# Substitutions in an antibody Fv against a UspA domain protein

Target, a UspA domain-containing protein from Mesorhizobium: MFRHILVPTDGSDQAQAAVVRAIEIAKEISAQITVLTVSEPFYASIVEPMRVTDTAEIHDRQAEVNAATVLGRAKVAASAANVNCSTIHLQHDSVYRAIIETADQRGCDLIVMTWPRRHTMLSHWHESKTVRVLKYCTVPVLVL

Starting Fv: VH: DVQLQESGPGLVKPSQSLSLTCTVTGYSITSGYYWNWIRQFPGNELEWMGYISYKGYTNYNPSLKSRISITRDTSKNQFFLQLNPVTTEDTATYYCAREDSSELYLDYWGQGTLVTVSA VL: DIKMTQSPSLMSASPGEKVTMTCSASSSVDFVYWYQQKPRSSPKPWIYLTSFLYSGVPARFSGSGSGTSYSLTISSMEAEDAATYYCQQLQSVILTFGAGTKLEIK

Backbone model:
């Protein structure tokens, strides 16, 4: 029986739908959820050299506000369903590793993720975070 | 227990500089959060003035950007407001407040200090 | 730039009455925050993420709303609830407050 579900989200409508579905599953089986959002460090964006000199701190603050907004939507949805919900914002250069490491650190026994909808080429298959989580994770993954 | 306390002159003349100190106890201003200045006018309207982050970066209300500076002294666990030049319209109660980075509410406020700008 | 409009600016309620005050945003926001301020005191966080009560806030308080329309409700007025209530939103990194609703006990 699953007791602790990890739900990664990027804030997209697709990801929010997965959060809502995971909340429904958690309610049915009396599990708790942890909702995770991952931001890239500003260094990952520096390949675009036409940036304004003070944009690093604005980028970091905007990423924090965006993360709080995304996680706040999850908290509201979980509260409405009476599901125990914890939220995490991480800054990490590898989204799939952040997901796997968080599942381990928090004792999550199920990961709920979305399938990439517009994945039409085999060469793009290996770069999907969902595919990488499936490859390397030792915890069951439910793909929606 | 986290506590914030404003200090500085209560009376400032027009065209001069307003300088305030917020002293923080119970939490290091470099360990997290956003450290804000908010003022309240005599009609009770609240205005966000700006912050300095735990990393030392600042952001200001665009309406004040030409006149405001927020700095800090991490060795004293203090952050500062400077508003220059001031007019009588800057008469207000000035608060410092801590902004939570996860939930984005202002959880701890100082007790406020009244600054009157008059000749 | 999002403007927050609170209504009414002043209201009174007798003990036991249901109180509702509103906060409107000039464009859609995800959620709002509420602060309570009593005379000679600093504002205190009261409701966050539209509907979550801050620690120590009595259960008779509730918040609701979405989009551009939000409200704070007191299910049964008590004398200690007399205060000014401010709504607030965050757009990017800029905080914007409403003008406040002053609530008095009759």
């Amino acid at each position: 029986m699953f007791r602790h579900i990890l739900v990664p989200t990027d804030g997209s409508d697709q990801a929010q739908a997965a959060v809502v579905r995971a909340i429904e599953i958690a309610k049915e089986i009396s599990a708790q959820i942890t909702v995770l959002t991952v931001s890239e460090p500003f260094y990952a964006s520096i390949v675009e050299p036409m940036r304004v000199t003070d944009t690093a701190e604005i980028h970091d603050r905007q990423a924090e506000v965006n993360a709080a907004t995304v996680l706040g939507r999850a908290k509201v949805a979980a509260s409405a369903a009476n599901v125990n919900c914890s939220t995490i914002h991480l800054q990490h250069d590898s989204v799939y590793r952040a997901i796997i490491e968080t599942a381990d650190q928090r004792g999550c026994d199920l990961i709920v993720m979305t399938w990439p909808r517009r994945h039409t080429m085999l060469s793009h298959w290996h770069e999907s975070k969902t595919v990488r989580v499936l490859k390397y994770c030792t915890v069951p993954v439910l793909v929606l | 227990d986290v506590q914030l306390q404003e200090s500085g002159p209560g009376l400032v003349k027009p065209s001069q500089s307003l300088s305030l100190t917020c002293t923080v106890t119970g939490y290091s201003i470099t360990s997290g959060y956003y450290w804000n200045w908010i003022r309240q006018f005599p009609g009770n309207e609240l205005e966000w003035m700006g912050y300095i982050s735990y990393k030392g970066y600042t952001n200001y209300n665009p309406s004040l950007k030409s006149r405001i500076s927020i700095t800090r002294d991490t060795s004293k666990n203090q952050f500062f407001l400077q508003l220059n030049p001031v007019t009588t319209e800057d008469t207000a109660t000035y608060y410092c407040a801590r902004e939570d980075s996860s939930e984005l509410y202002l959880d701890y406020w100082g007790q406020g200090t009244l600054v009157t700008v008059s000749a | 730039d999002i403007k927050m409009t609170q209504s009414p600016s002043l209201m009174s309620a007798s003990p036991g009455e249901k109180v509702t005050m509103t906060c409107s945003a000039s464009s859609s926001v995800d959620f709002v925050y509420w602060y309570q301020q009593k005379p000679r005191s600093s504002p205190k966080p009261w409701i966050y993420l539209t509907s979550f009560l801050y620690s120590g806030v009595p259960a008779r308080f509730s918040g609701s709303g979405s989009g551009t329309s939000y409200s704070l409700t007191i299910s049964s007025m008590e004398a200690e609830d007399a205060a000014t209530y401010y709504c607030q939103q965050l757009q990017s990194v800029i905080l914007t407050f409403g003008a406040g609703t002053k609530l008095e006990i009759k």

The site is a helical stretch of the target from Glu57 to Ser79. Its small and nonpolar middle residues, Val65, Ala68 and Gly72, lie between charged ones such as Arg61, Glu64, Arg73 and Lys75. Binder residues are marked HC (heavy chain) or LC (light chain) and numbered sequentially along each chain; unmarked residues belong to the target.

Every structure and binding effect described here is computed, not measured. Each mutant is compared with the baseline, the best design so far.

## LC F31I and V93L

The LC F31I/V93L variant is predicted to engage the target less strongly than the baseline. LC Phe31 in CDR-L1 lies against Thr69 and Gly72, whereas isoleucine only grazes Ala68. LC Leu93 keeps the valine's contact with Arg61. HC Tyr51 gains a hydrogen bond to Glu57, but LC Asp30 loses its salt bridge to Arg73 and LC Phe52 leaves Ser79. A flat ring may cover the surface at glycine better than a branched chain does.

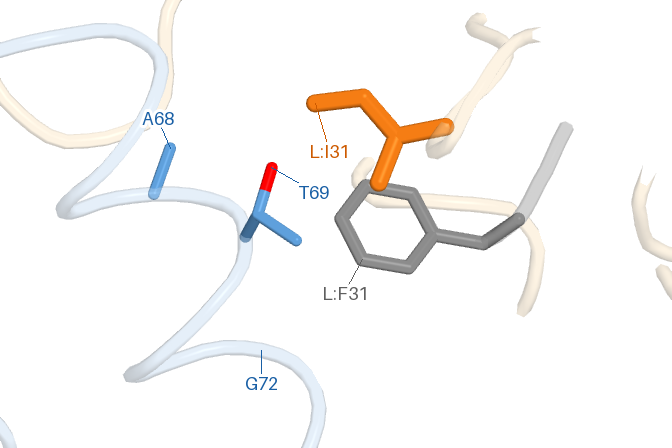
LC F31I beside Ala68, Thr69 and Gly72, with old side chains gray, new ones orange and target residues blue in all close-ups. The close-ups each come from a single predicted structure, whose polar contacts are dashed; the text counts only contacts that most of the models share.

## LC F31I and F52H

The predicted effect of LC F31I/F52H on engagement is a large reduction. LC Ile31 reaches Thr69 but again misses Gly72. In CDR-L2, LC Phe52 spans Lys75, Val76 and Ser79, while histidine retains only Val76. The salt bridge from HC Lys55 to Asp60 also disappears. Thinning two neighboring contact patches at once probably contributes.

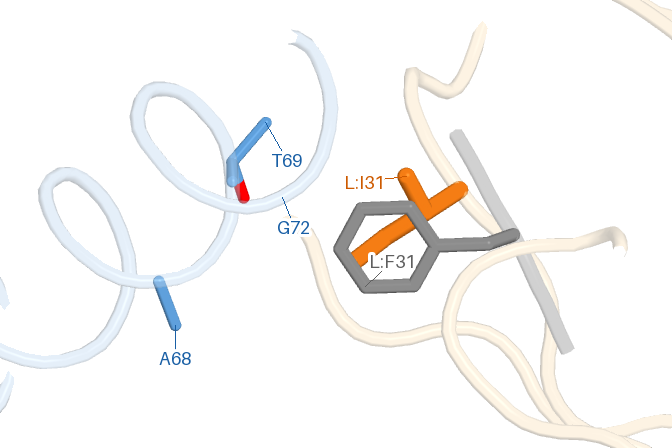
LC F31I with Ala68, Thr69 and Gly72.

## HC Y34W and Y51W

Together, HC Y34W and Y51W push predicted binding downward. HC Tyr34 in CDR-H1 rests on Arg61 and Glu64 and hydrogen-bonds to the latter. Tryptophan preserves the packing but loses the bond. In CDR-H2, HC Trp51 meets Arg61 more fully than tyrosine does, so added surface apparently fails to replace a well-placed hydroxyl.

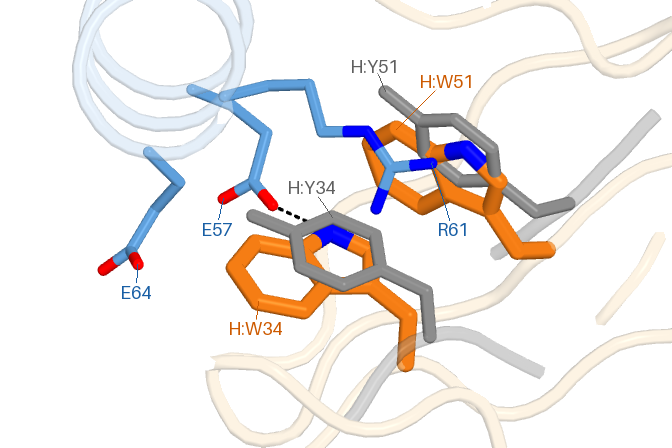
HC Y34W and Y51W with Glu57, Arg61 and Glu64.

## LC F52S and S92T

The LC F52S/S92T variant is expected to engage the target about as strongly as the baseline. LC Ser52 reduces the ring's broad contact to a brush with Val76, and LC Thr92 in CDR-L3 lacks the serine's hydrogen bond to Gln62. The HC Lys55 salt bridge goes too, while LC Val93 gains Gln62. The contacts do not explain this tolerance, but LC Phe52 appears dispensable here.

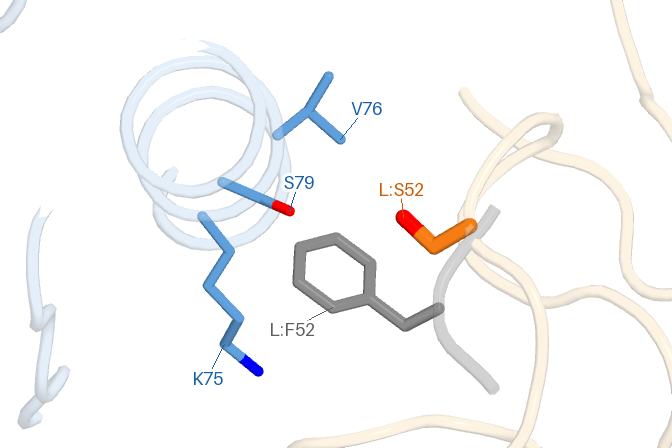
LC F52S with Lys75, Val76 and Ser79.

## HC S101T and S102R

With HC S101T/S102R, modelled engagement is comparable to the baseline. Before and after substitution, these CDR-H3 positions only skim Glu64 and Ala68, respectively. Even the long, charged arginine finds no steady partner. The starting design remains the baseline.

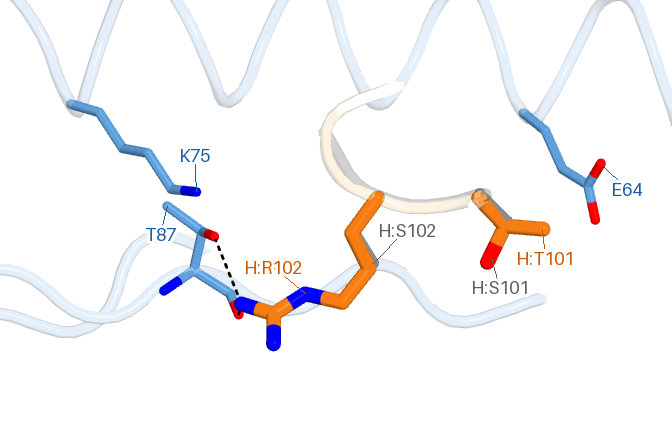
HC S101T and S102R with Glu64, Lys75 and Thr87.

## HC S101K, HC S102G and LC L90R

Basically, HC S101K, HC S102G and LC L90R push predicted binding upward. HC Lys101 lies along Glu64, which serine hardly reaches, bringing a positive charge to an acidic residue. HC Gly102 stays marginal at Ala68. LC Arg90 gives up the leucine's contact with Val65 and sits near the like-charged Arg61, ordinarily a liability. Elsewhere, LC Leu49 gains Lys75 and HC Lys55 loses its salt bridge. The lysine at HC 101 is a plausible source of the gain, though it is not tested alone. All three substitutions enter the baseline.

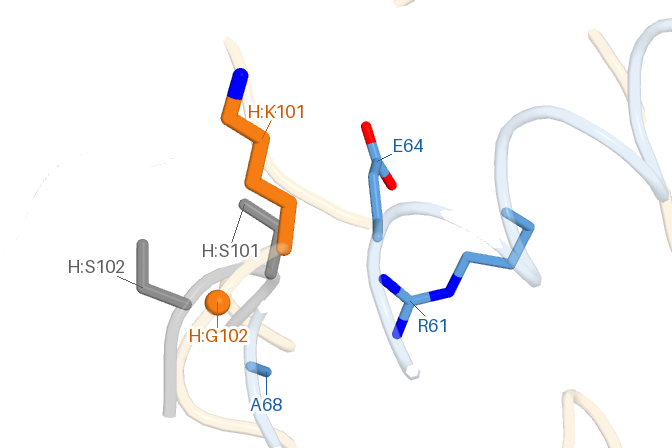
HC S101K and S102G with Arg61, Glu64 and Ala68.

## HC Y51M, HC K55R and LC L49Y

The variant with HC Y51M, HC K55R and LC L49Y is predicted to engage less strongly than the baseline. HC Met51 trades a hydrogen bond to Glu57 for packing on Arg61, and HC Arg55 restores the bridge to Asp60. LC Tyr49 keeps the leucine's contacts with Gly72 and Lys75 and bonds to the Ala68 backbone. However, HC Glu103 loses its salt bridge to Lys75, LC Phe52 leaves Val76, and LC Asp30 replaces LC Phe31 in packing against Arg73. The bulkier LC Tyr49 may unsettle its neighbors.

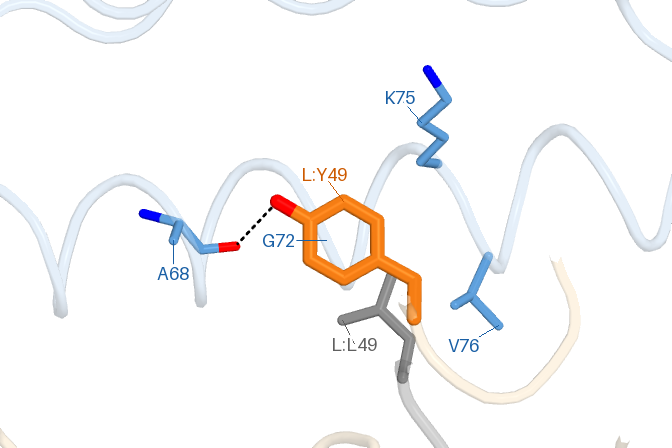
LC L49Y with Ala68, Gly72, Lys75 and Val76.

## HC L104P and LC R90F

Under HC L104P/LC R90F, computed engagement is greatly reduced. In the baseline, HC Leu104 of CDR-H3 covers Val65 and Ala68, and LC Arg90 sits near Arg61. The mutant cannot be placed reliably on the target, so its contacts are unknown. Proline may remove nonpolar packing and distort the loop, although the phenylalanine could share responsibility.

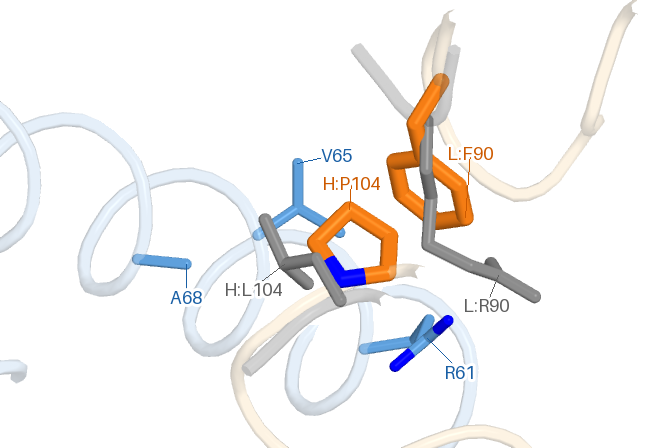
HC L104P and LC R90F with Arg61, Val65 and Ala68.

## HC Y57F and LC S51Y

HC Y57F and LC S51Y move predicted binding upward. In CDR-H2, HC Phe57 rests on Glu57 just as tyrosine does. LC Ser51 has no stable contact, but tyrosine there reaches Val76, while LC Leu49 loses Lys75. Covering the hydrophobic valine is the likelier benefit. Both substitutions are carried forward.

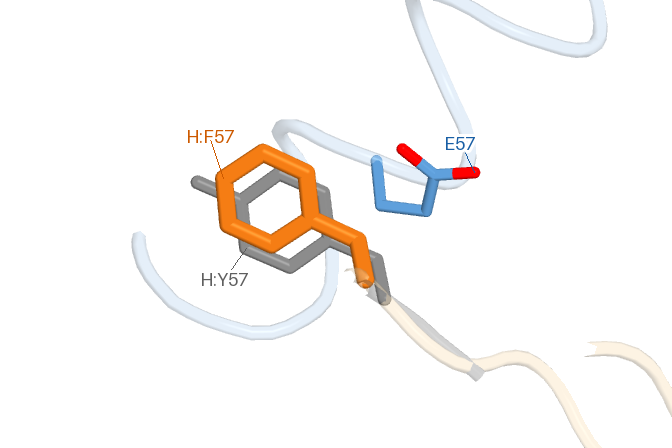
HC Y57F with Glu57.

## HC Y34F and L104D

The HC Y34F/L104D variant is expected to engage far less strongly than the baseline, and no trustworthy complex emerges. Phenylalanine lacks the hydroxyl that HC Tyr34 offers Glu64. Aspartate puts a charge where HC Leu104 meets nonpolar Val65 and Ala68, and burying it would presumably be costly. Either change could matter.

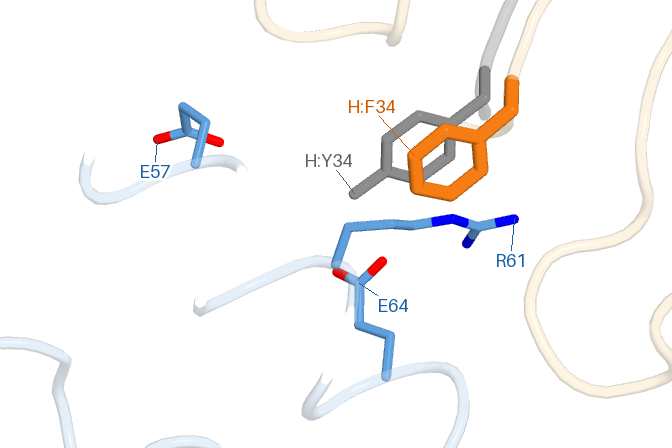
HC Y34F with Glu57, Arg61 and Glu64.

## HC Y51L and T58S

HC Y51L/T58S leaves predicted engagement about level with the baseline. HC Tyr51 bonds to Glu57 and packs against Arg61, whereas leucine only brushes Arg61. HC Ser58 drops the threonine's faint contact with Glu57, and HC Lys101 loses a backbone hydrogen bond to Arg61. These interactions seem to add little here, and the baseline stands.

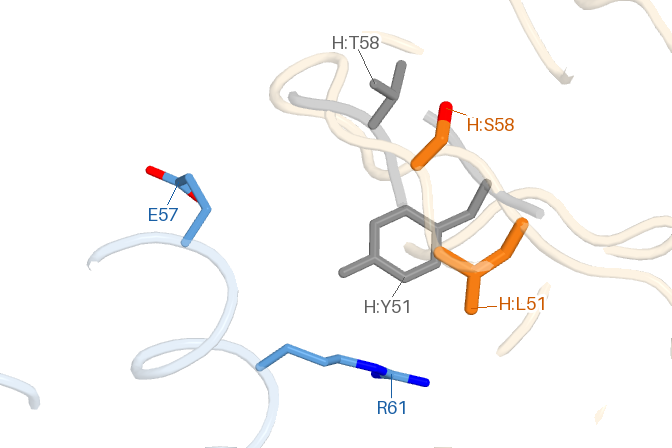
HC Y51L and T58S with Glu57 and Arg61.

## HC Y51H and F57Y

Basically, HC Y51H and F57Y push modelled binding upward. HC His51 gives up the tyrosine's bond to Glu57 and scarcely reaches Arg61. The restored HC Tyr57 still packs against Glu57, and HC Thr58 gains a backbone hydrogen bond to that glutamate. CDR-H2 may settle more favorably, though neither substitution can be credited alone. Both join the baseline.

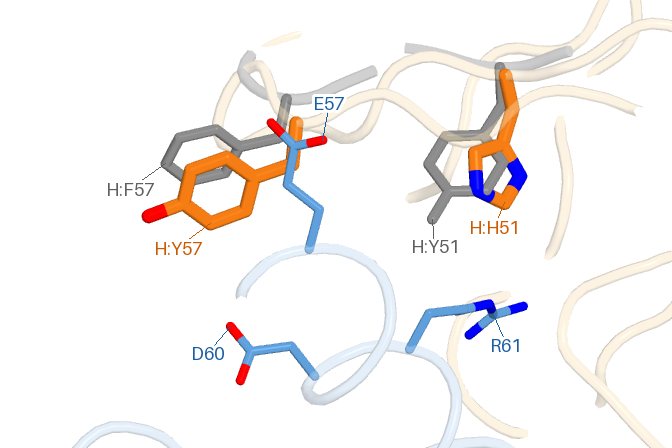
HC Y51H and F57Y with Glu57, Asp60 and Arg61.

## HC E99W and LC S92Q

The HC E99W/LC S92Q variant is predicted to engage far less strongly than the baseline. HC Glu99 in CDR-H3 forms a salt bridge with Arg61, while tryptophan merely grazes Val65. LC Gln92 loses the serine's light contacts with Gln62 and Val65. HC Tyr34 and HC Lys101 both lose hold of Arg61, although HC Asn59 gains it and LC Arg90 shifts to bond with Thr69. The glutamate probably anchors Arg61 for its neighbors.

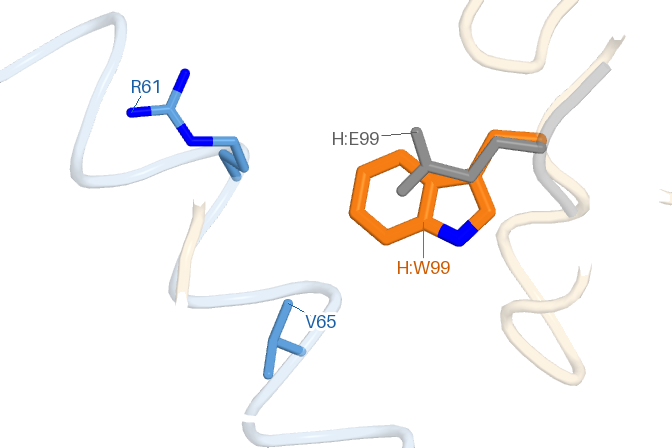
HC E99W with Arg61 and Val65.

## HC Y57W and L104E

The computed effect of HC Y57W/L104E is sharply reduced engagement. HC Trp57 extends the ring's contact from Glu57 to Asp60, but HC Glu104 keeps only Ala68 and loses Val65. The backbone bonds of HC Thr58 and HC Lys101 disappear, as does the LC Val93 contact with Gln62. Charge again seems ill-suited to the leucine's nonpolar patch.

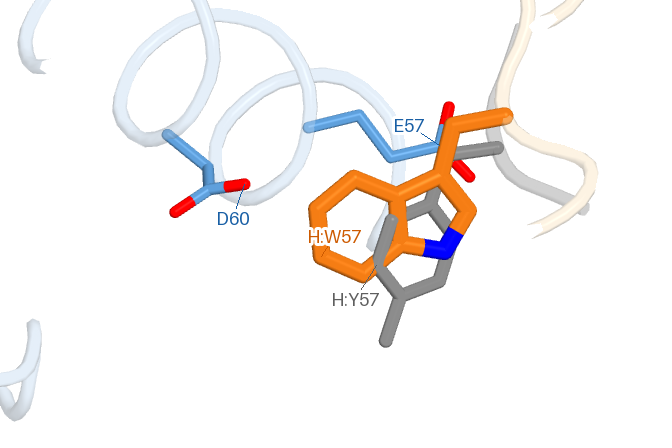
HC Y57W with Glu57 and Asp60.

## The final design and what the target favors

The best design is the baseline set by HC Y51H/F57Y. It differs from the start by HC Y51H, S101K and S102G and LC S51Y and L90R. Its predicted binding is far stronger than the start's, and its interface is modelled with confidence.

Final Fv: VH: DVQLQESGPGLVKPSQSLSLTCTVTGYSITSGYYWNWIRQFPGNELEWMGHISYKGYTNYNPSLKSRISITRDTSKNQFFLQLNPVTTEDTATYYCAREDKGELYLDYWGQGTLVTVSA VL: DIKMTQSPSLMSASPGEKVTMTCSASSSVDFVYWYQQKPRSSPKPWIYLTYFLYSGVPARFSGSGSGTSYSLTISSMEAEDAATYYCQQRQSVILTFGAGTKLEIK

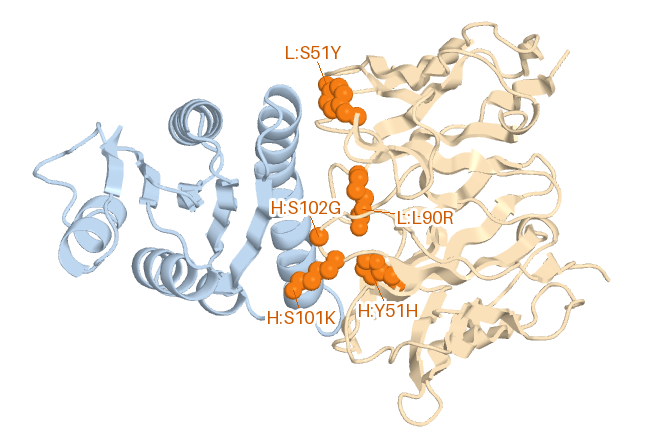
The final complex, with the target pale blue, the binder pale orange and side chains that differ from the start as orange spheres.

Because substitutions come in groups, each positional preference is an inference. The predictions favor a hydrophobic center, with HC Leu104 on Val65 and Ala68; every mutant replacing it fares far worse. Around it they favor complementary charges: HC Glu99 for Arg61, HC Lys101 for Glu64 (a salt bridge in the final model), HC Glu103 for Lys75 and LC Asp30 for Arg73. They also favor the HC Tyr34 hydroxyl at Glu64 and aromatic rings at LC 31 over Thr69 and Gly72, LC 51 on Val76 and HC 57 on Glu57.

HC 51, HC 102 and LC 52 look more permissive, and the salt bridge to Asp60 appears optional. The changes to avoid are proline or acidic residues at HC 104, bulk in place of HC Glu99, and loss of the LC 31 ring or the HC 34 hydroxyl.